Shaping a nanobody against XisI

A loop tyrosine, offering both an aromatic face and a polar tip, marks this site on the cyanobacterial protein XisI. Around it lie hydrophobic side chains and an acidic stretch. The binder is a 113-residue nanobody. All structures here are computer predictions, and each outcome is calculated from the modelled interface, not measured.

Target sequence: MDSLDNYYEVIKSILVEYAKLPYAHGKLERKLVIGEDRRNYVLLTVGELKGKRVHSCIVHLEVVGDKIWIHEDGLEDGITDDLLRAGIPQNKIVLGFYLPHIRRYTEFAVN

Starting nanobody: QVQLQESGGGLVQAGGSLRLSCAASGNIEYVNEMGWYRQAPGKEREFVAAIGRYRFSPYADSVKGRFTISRDNAKNTVYLQMNSLKPEDTAVYYCASLTEDYWGQGTQVTVSS

The two are predicted to dock like this:
Amino acid sequence: MDSLDNYYEVIKSILVEYAKLPYAHGKLERKLVIGEDRRNYVLLTVGELKGKRVHSCIVHLEVVGDKIWIHEDGLEDGITDDLLRAGIPQNKIVLGFYLPHIRRYTEFAVN
Amino acid sequence: QVQLQESGGGLVQAGGSLRLSCAASGNIEYVNEMGWYRQAPGKEREFVAAIGRYRFSPYADSVKGRFTISRDNAKNTVYLQMNSLKPEDTAVYYCASLTEDYWGQGTQVTVSS
Repeated sequence: MDSLDNYYEVIKSILVEYAKLPYAHGKLERKLVIGEDRRNYVLLTVGELKGKRVHSCIVHLEVVGDKIWIHEDGLEDGITDDLLRAGIPQNKIVLGFYLPHIRRYTEFAVN
Repeated sequence: QVQLQESGGGLVQAGGSLRLSCAASGNIEYVNEMGWYRQAPGKEREFVAAIGRYRFSPYADSVKGRFTISRDNAKNTVYLQMNSLKPEDTAVYYCASLTEDYWGQGTQVTVSS
């Protein structure tokens, strides 16, 4: 089983659980979108709250090579602990929302 | 569009503390991730600390354990608490967006021995 298939199962399992969480207000829901190549994973908030449209990205993960890039992480506690608990090593995770020179001051991979 | 203003710099003895502030104004909803940088005379500007949507704040190795970055969203202000200051911390301190598109004008910190 290659790393892409393993990452797919791990990421899908984590994000499905977040997608199940209820909203307290409005007609909001979470939608998980997975690219056909199993490389992009996007968790969205969509719907309506107080008469206004809501469409925002909560999480965007991308598998690039053998690493998981985090482009967006709006979870309160972040997605990194979930990935680590599922067995993904720190050196396989990239905080893609930081500029490269900042990434070296984290415990994760630079690229 | 976004204006950043640093304050809180000054002269302090080694071992002392200062708290820097960075007040944001304008379209601040686009500045969720902020950082502190510093530049000593004759040296290149260096990264100090960042704060954003992640619960972990990265720090430069030279300041870990001594400096703490924090944010007060009600005041649209980011802080840098600097403890156990050393003469090597003497620099102009700048706040900036983490995209590095918006910069404050800087505040001088001078640490005497």

Numbering runs sequentially along each chain, not by an antibody scheme. Initially, the binder's CDR2 reaches the target's acidic stretch and its Y98, framework F47 rests against target I102 and Y105, and CDR3 E100 hydrogen-bonds to target H101. Every swap is in the binder, and each mutant is compared with the baseline, the best design so far.

1. P58E/L98I changes a CDR2 proline lying against target Y98 and Y105, and a CDR3 leucine touching target Y98. The mutant is predicted to bind far worse. It has no reliable pose, though a charge may be unwelcome between aromatic rings.

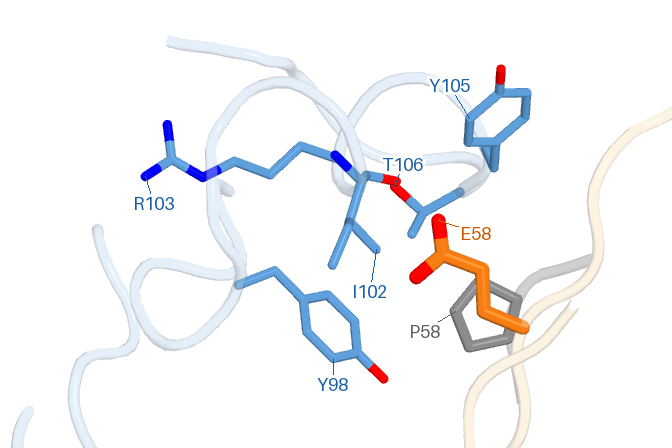
P58E laid onto the earlier pose near target Y98 and Y105, with the old side chain gray, the new one orange and target residues blue. Dashes in these pictures mark polar contacts in a single prediction; only those that persist from model to model count as bonds in the text.

2. R53L/F56L replaces a CDR2 arginine salt-bridged to target E72 and a phenylalanine grazing target Y98. Predicted binding is essentially unchanged, and the baseline stays. L53 meets target D73 and F97, perhaps trading charge pairing for nonpolar contact, while L56 remains peripheral.

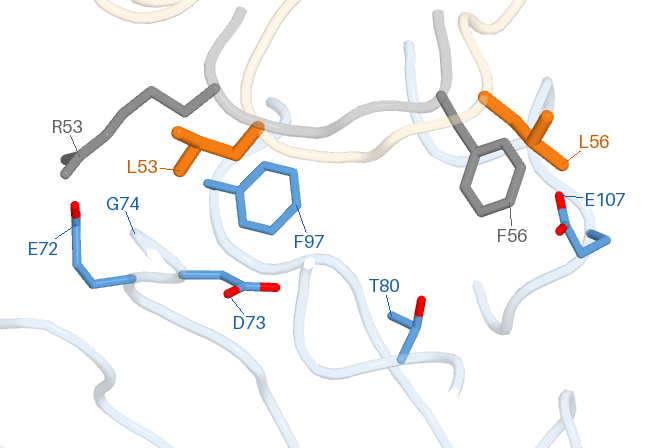
R53L/F56L near target E72, D73 and F97.

3. R55Y/Y59N alters two CDR2 residues: R55 pairs with target D81 and hydrogen-bonds to the D77 backbone, while Y59 brushes target Y105. The swaps are expected to hurt. The model cannot place this mutant with confidence; losing a positive charge beside acidic residues is a plausible cause.

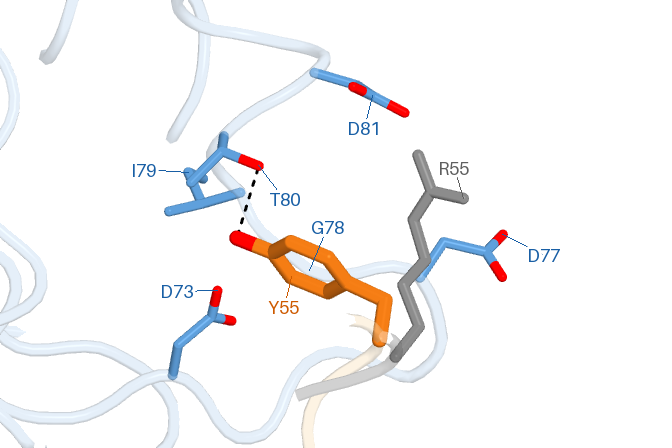
R55Y near target D77 and D81.

4. N32K/A50I changes a CDR1 and a CDR2 residue, neither in steady contact with the target. Predicted binding is improved, and both swaps enter the baseline. I50 reaches target Y98 and I102, and binder F56 gains target F108. K32 still lacks a steady partner, so filling a hydrophobic gap is the likelier explanation, although neither swap is tested alone.

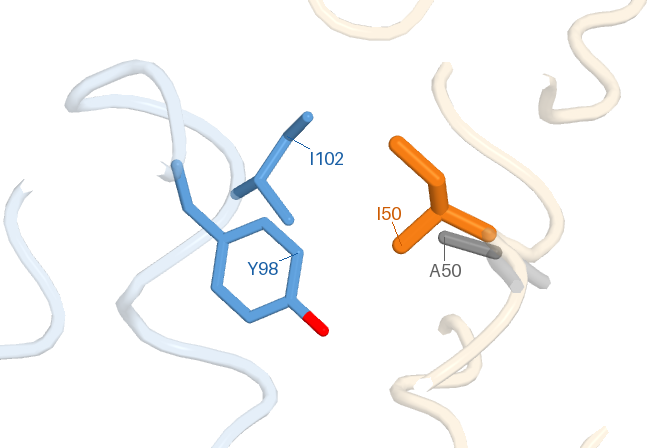
A50I beside target Y98 and I102.

5. G52Y/F56L replaces a CDR2 glycine skimming target Y98 and the phenylalanine now against target T106 and F108. The modelled interface holds about level, so neither swap is kept. The pose shifts: Y52 hydrogen-bonds to target E72 and lies against F97 and Y98, and binder K32 pairs with E72. Binder Y54 loses target D73, however, so gains and losses may cancel.

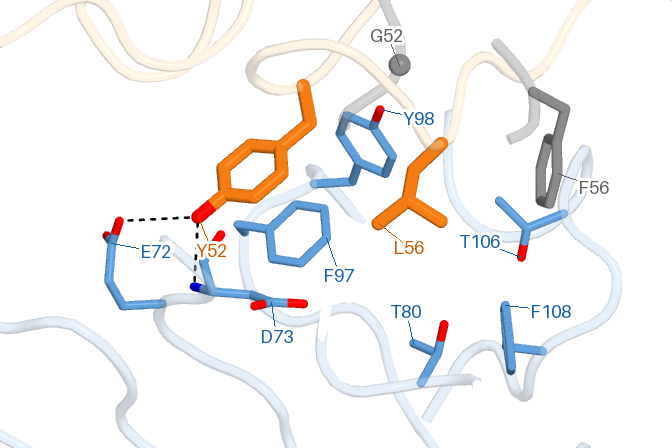
G52Y/F56L among target E72, F97, Y98 and F108.

6. G52Y/P58A/T99N combines the same glycine swap with changes to P58, which touches target Y98, I102, Y105 and T106, and to CDR3 T99, which grazes target L99. This mutant is predicted to bind better and becomes the baseline. The pose shifts, with Y52 again linking target E72, F97 and Y98, and K32 pairing with E72. A58 keeps only target Y105, and N99 hydrogen-bonds to the target's F97 backbone. The smaller alanine may let the binder settle, but the credit cannot be divided.

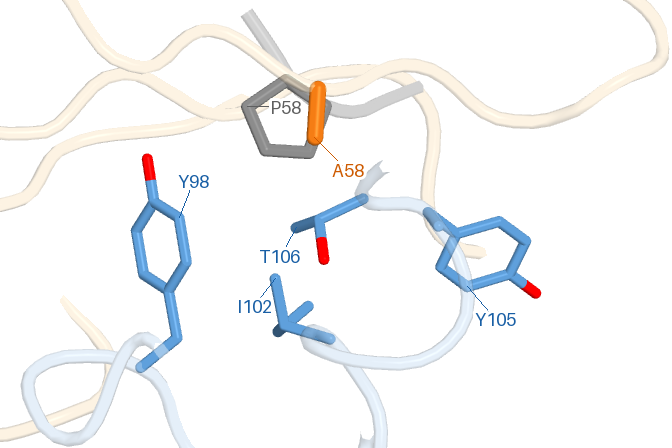
P58A near target Y98, I102, Y105 and T106.

7. R53Y/N99Y replaces the arginine bound to target E72 and the D73 backbone, and the asparagine bonded to the target's F97 backbone. The modelled interface deteriorates. Y53 makes a neutral hydrogen bond to E72, and Y99 rests against target L99. Added bulk apparently does not repay the lost polar interactions.

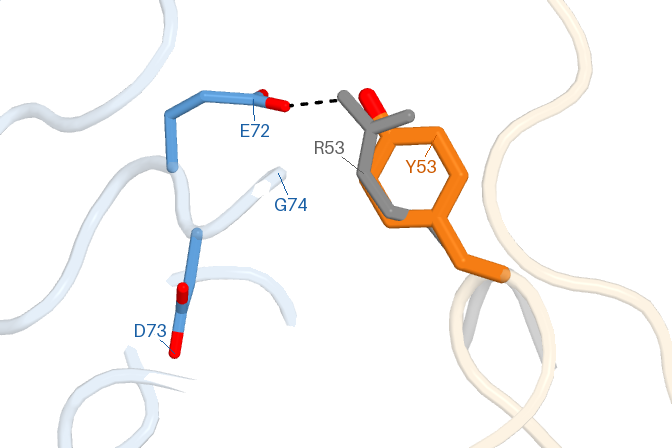
R53Y beside target E72, D73 and G74.

8. F56I/N99M changes the same asparagine and F56, which now sits among target D73, T80, L95 and F97. Predicted binding is reduced. I56 keeps F97 and a backbone hydrogen bond to target Y98 but loses the rest, perhaps because isoleucine branches too near its backbone. M99 gives up the asparagine's hydrogen bond and touches target L99.

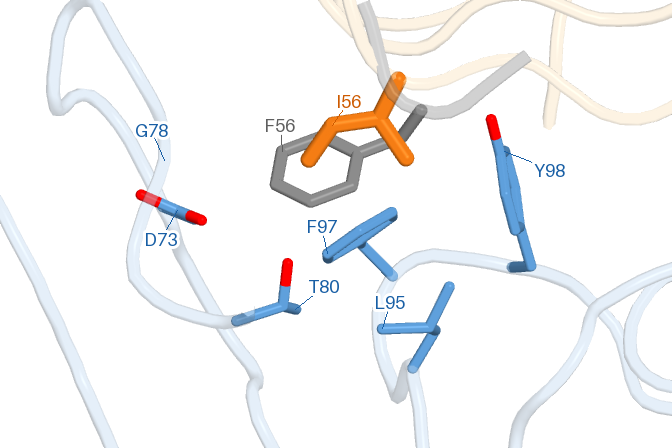
F56I near target T80, L95 and F97.

9. K32N/Y52A replaces two partners of target E72, the salt-bridging lysine and the hydrogen-bonding tyrosine. The pair is expected to hurt badly. A52 still touches target F97 and Y98, but N32 hardly reaches E72, and even the unchanged binder R53 loses its salt bridge. These residues seem to hold the glutamate cooperatively.

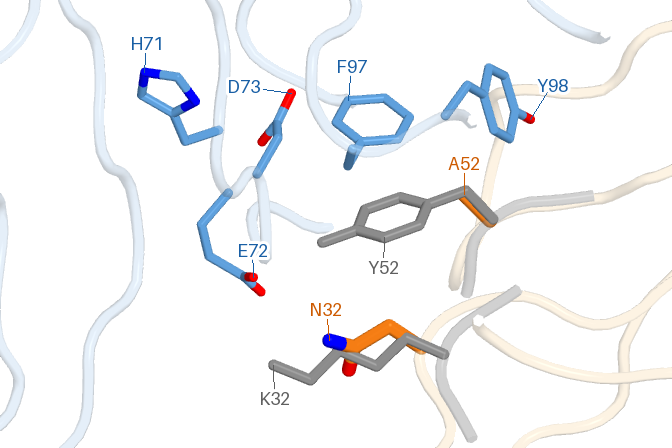
K32N/Y52A near target E72, F97 and Y98.

10. Y52F/R55L removes the hydroxyl that meets target E72 and the arginine now bonded to the target's L75 and E76 backbone. Predicted binding is sharply reduced. No dependable pose emerges, possibly because neither new side chain can donate hydrogen bonds to this oxygen-rich surface.

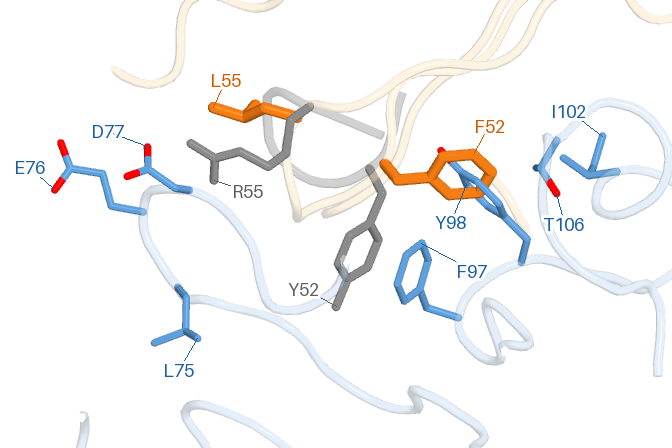
Y52F/R55L laid onto the earlier pose near target L75, E76, F97 and Y98.

11. K32R/R53Y changes both residues salt-bridged to target E72. The mutant is predicted to bind worse. R32 preserves its bridge, whereas Y53 again offers E72 a neutral hydrogen bond and loses the bond to the target's D73 backbone. Together with mutant 7, this suggests that the shifted pose favors arginine at 53.

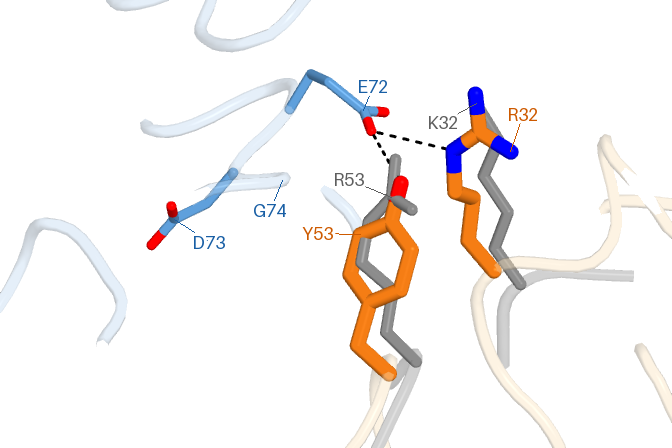
K32R/R53Y beside target E72, D73 and G74.

12. I51L/A58S alters a CDR2 isoleucine at the fringe of target Y98 and the alanine against target Y105. The modelled interface deteriorates severely. With the pose uncertain, contacts cannot explain this, though both polar replacements tried at 58 occur in mutants that fare badly.

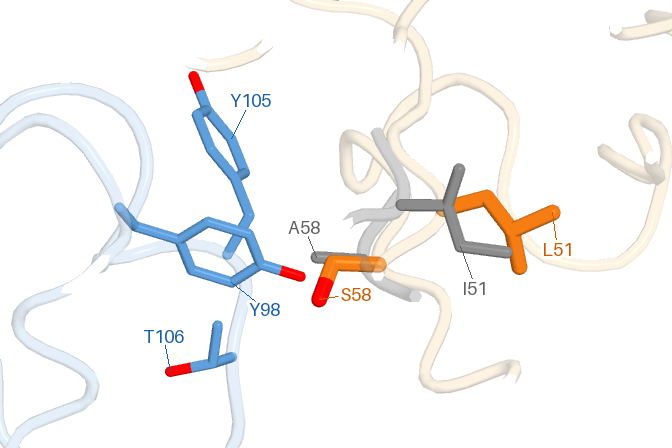
I51L/A58S near target Y98, Y105 and T106.

13. F56L/S57P changes the phenylalanine among target D73, T80, L95 and F97, and a CDR2 serine brushing target Y98. The swaps are expected to help, and both are carried forward. L56 keeps T80, L95 and F97, while binder R55 gains a salt bridge and a backbone hydrogen bond with D73. P57 makes little contact but may stiffen the loop in a useful shape, since the earlier F56L mutants, without proline, showed no predicted gain.

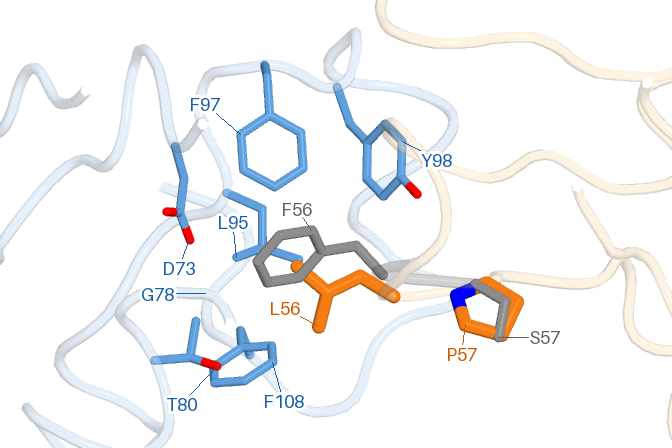
F56L/S57P near target D73, T80, L95 and F97.

14. Y54N/L98N replaces a CDR2 tyrosine hydrogen-bonded to the target's E76 backbone and the CDR3 leucine now touching target L99. The modelled interface improves, making this the baseline. Neither asparagine has a steady target partner, so the contacts leave the gain unexplained.

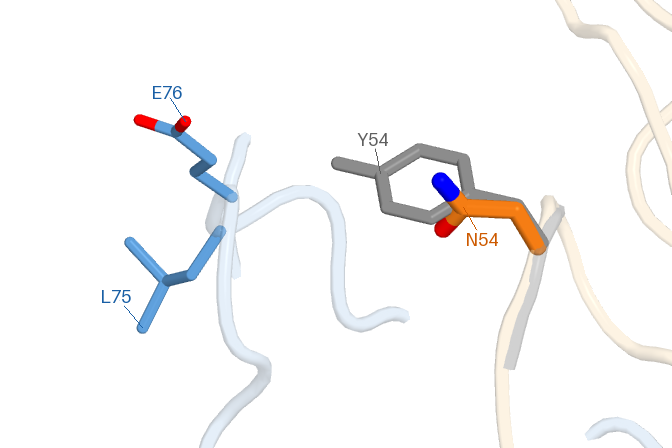
Y54N near target L75 and E76.

15. Y52P/R53K changes the neighbors that both engage target E72 and the D73 backbone. This mutant is predicted to bind much worse. P52 retains only contact with target F97 and Y98, K53 finds no stable partner, and binder R55 loses D73. A positive charge at 53 does not seem enough to preserve the network.

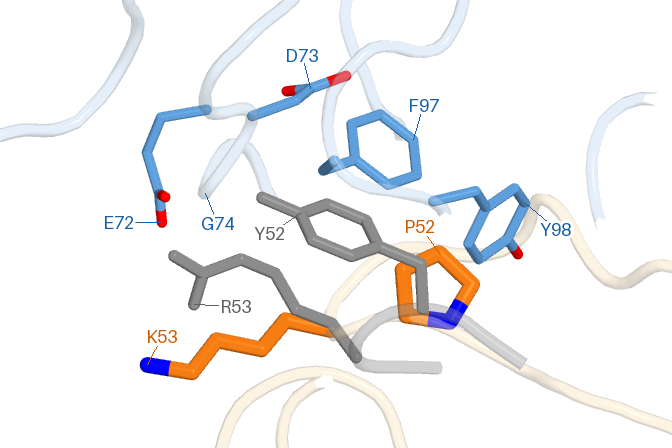
Y52P/R53K near target E72, D73, F97 and Y98.

16. L56F/Y59I replaces the leucine against target L95 and F97 and the tyrosine grazing target Y105. Predicted binding is reduced. F56 adds target T80 and I59 stays peripheral, but binder I50 loses target I102 and binder R55 loses target G78. The larger ring may displace its neighbors, though Y59I could contribute.

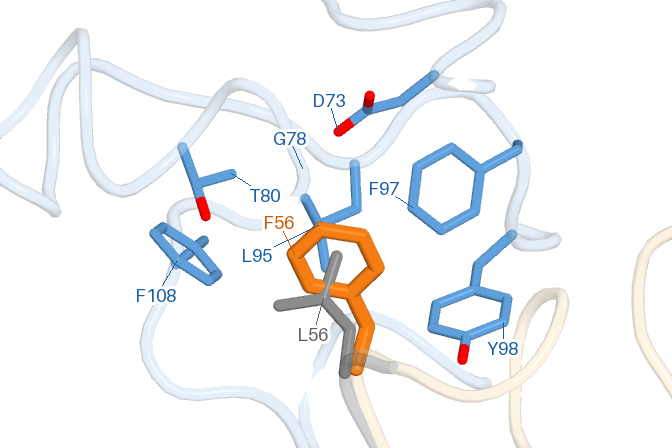
L56F near target T80, L95 and F97.

17. Y52N/R53G shortens the tyrosine and arginine that hold target E72 and D73. The swaps are expected to hurt greatly. N52 keeps target F97 and Y98 but misses E72, G53 has no lasting contact, and binder R55 again loses D73. Reach seems to matter as well as polarity.

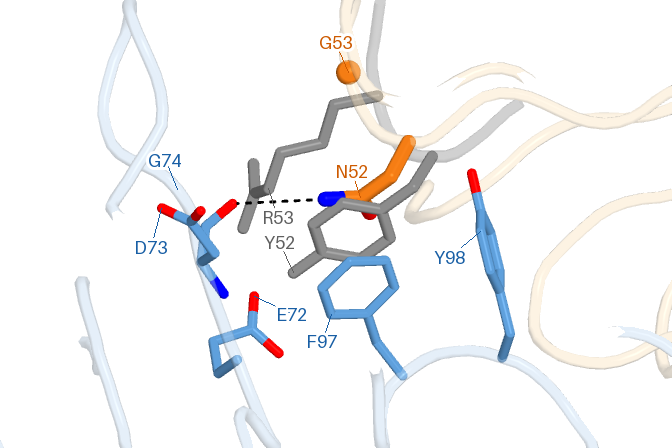
Y52N/R53G near target E72, D73, F97 and Y98.

The best design is mutant 14, carrying N32K/A50I/G52Y/Y54N/F56L/S57P/P58A/L98N/T99N. Its pose is modelled with confidence, and it is predicted to bind far better than the starting nanobody.

Final nanobody: QVQLQESGGGLVQAGGSLRLSCAASGNIEYVKEMGWYRQAPGKEREFVAIIYRNRLPAYADSVKGRFTISRDNAKNTVYLQMNSLKPEDTAVYYCASNNEDYWGQGTQVTVSS

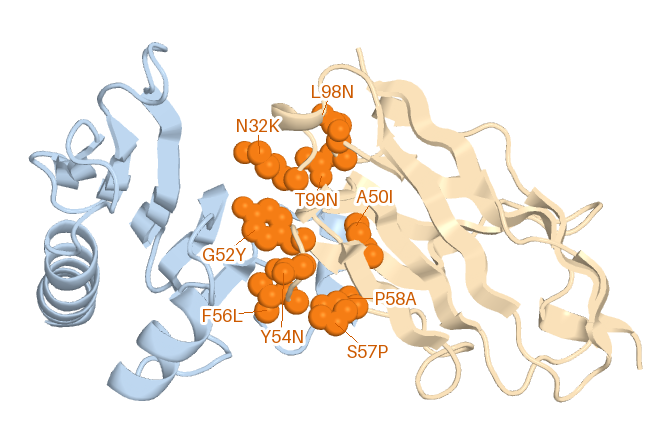
The final complex, with the target pale blue, the binder pale orange and side chains that differ from the start as orange spheres.

Against the target's acidic E72 and D73, the predictions favor long hydrogen-bond donors and positive charges: binder K32, R53 and R55. They favor tyrosine at binder position 52, whose hydroxyl reaches E72 while its ring meets target F97 and Y98.

The hydrophobic part of the site suits binder I50 against target Y98 and I102, L56 against target L95 and F97, and F47 and a small A58 against target Y105. Binder P57 may support the loop, and binder E100, never varied, holds target H101.

The predictions disfavor shortening or dehydroxylating binder Y52, removing the charge at 55, replacing R53 once Y52 is present, and placing polar residues at 58 or bulky ones at 99. Because the swaps always come in groups, each single-position preference remains an inference.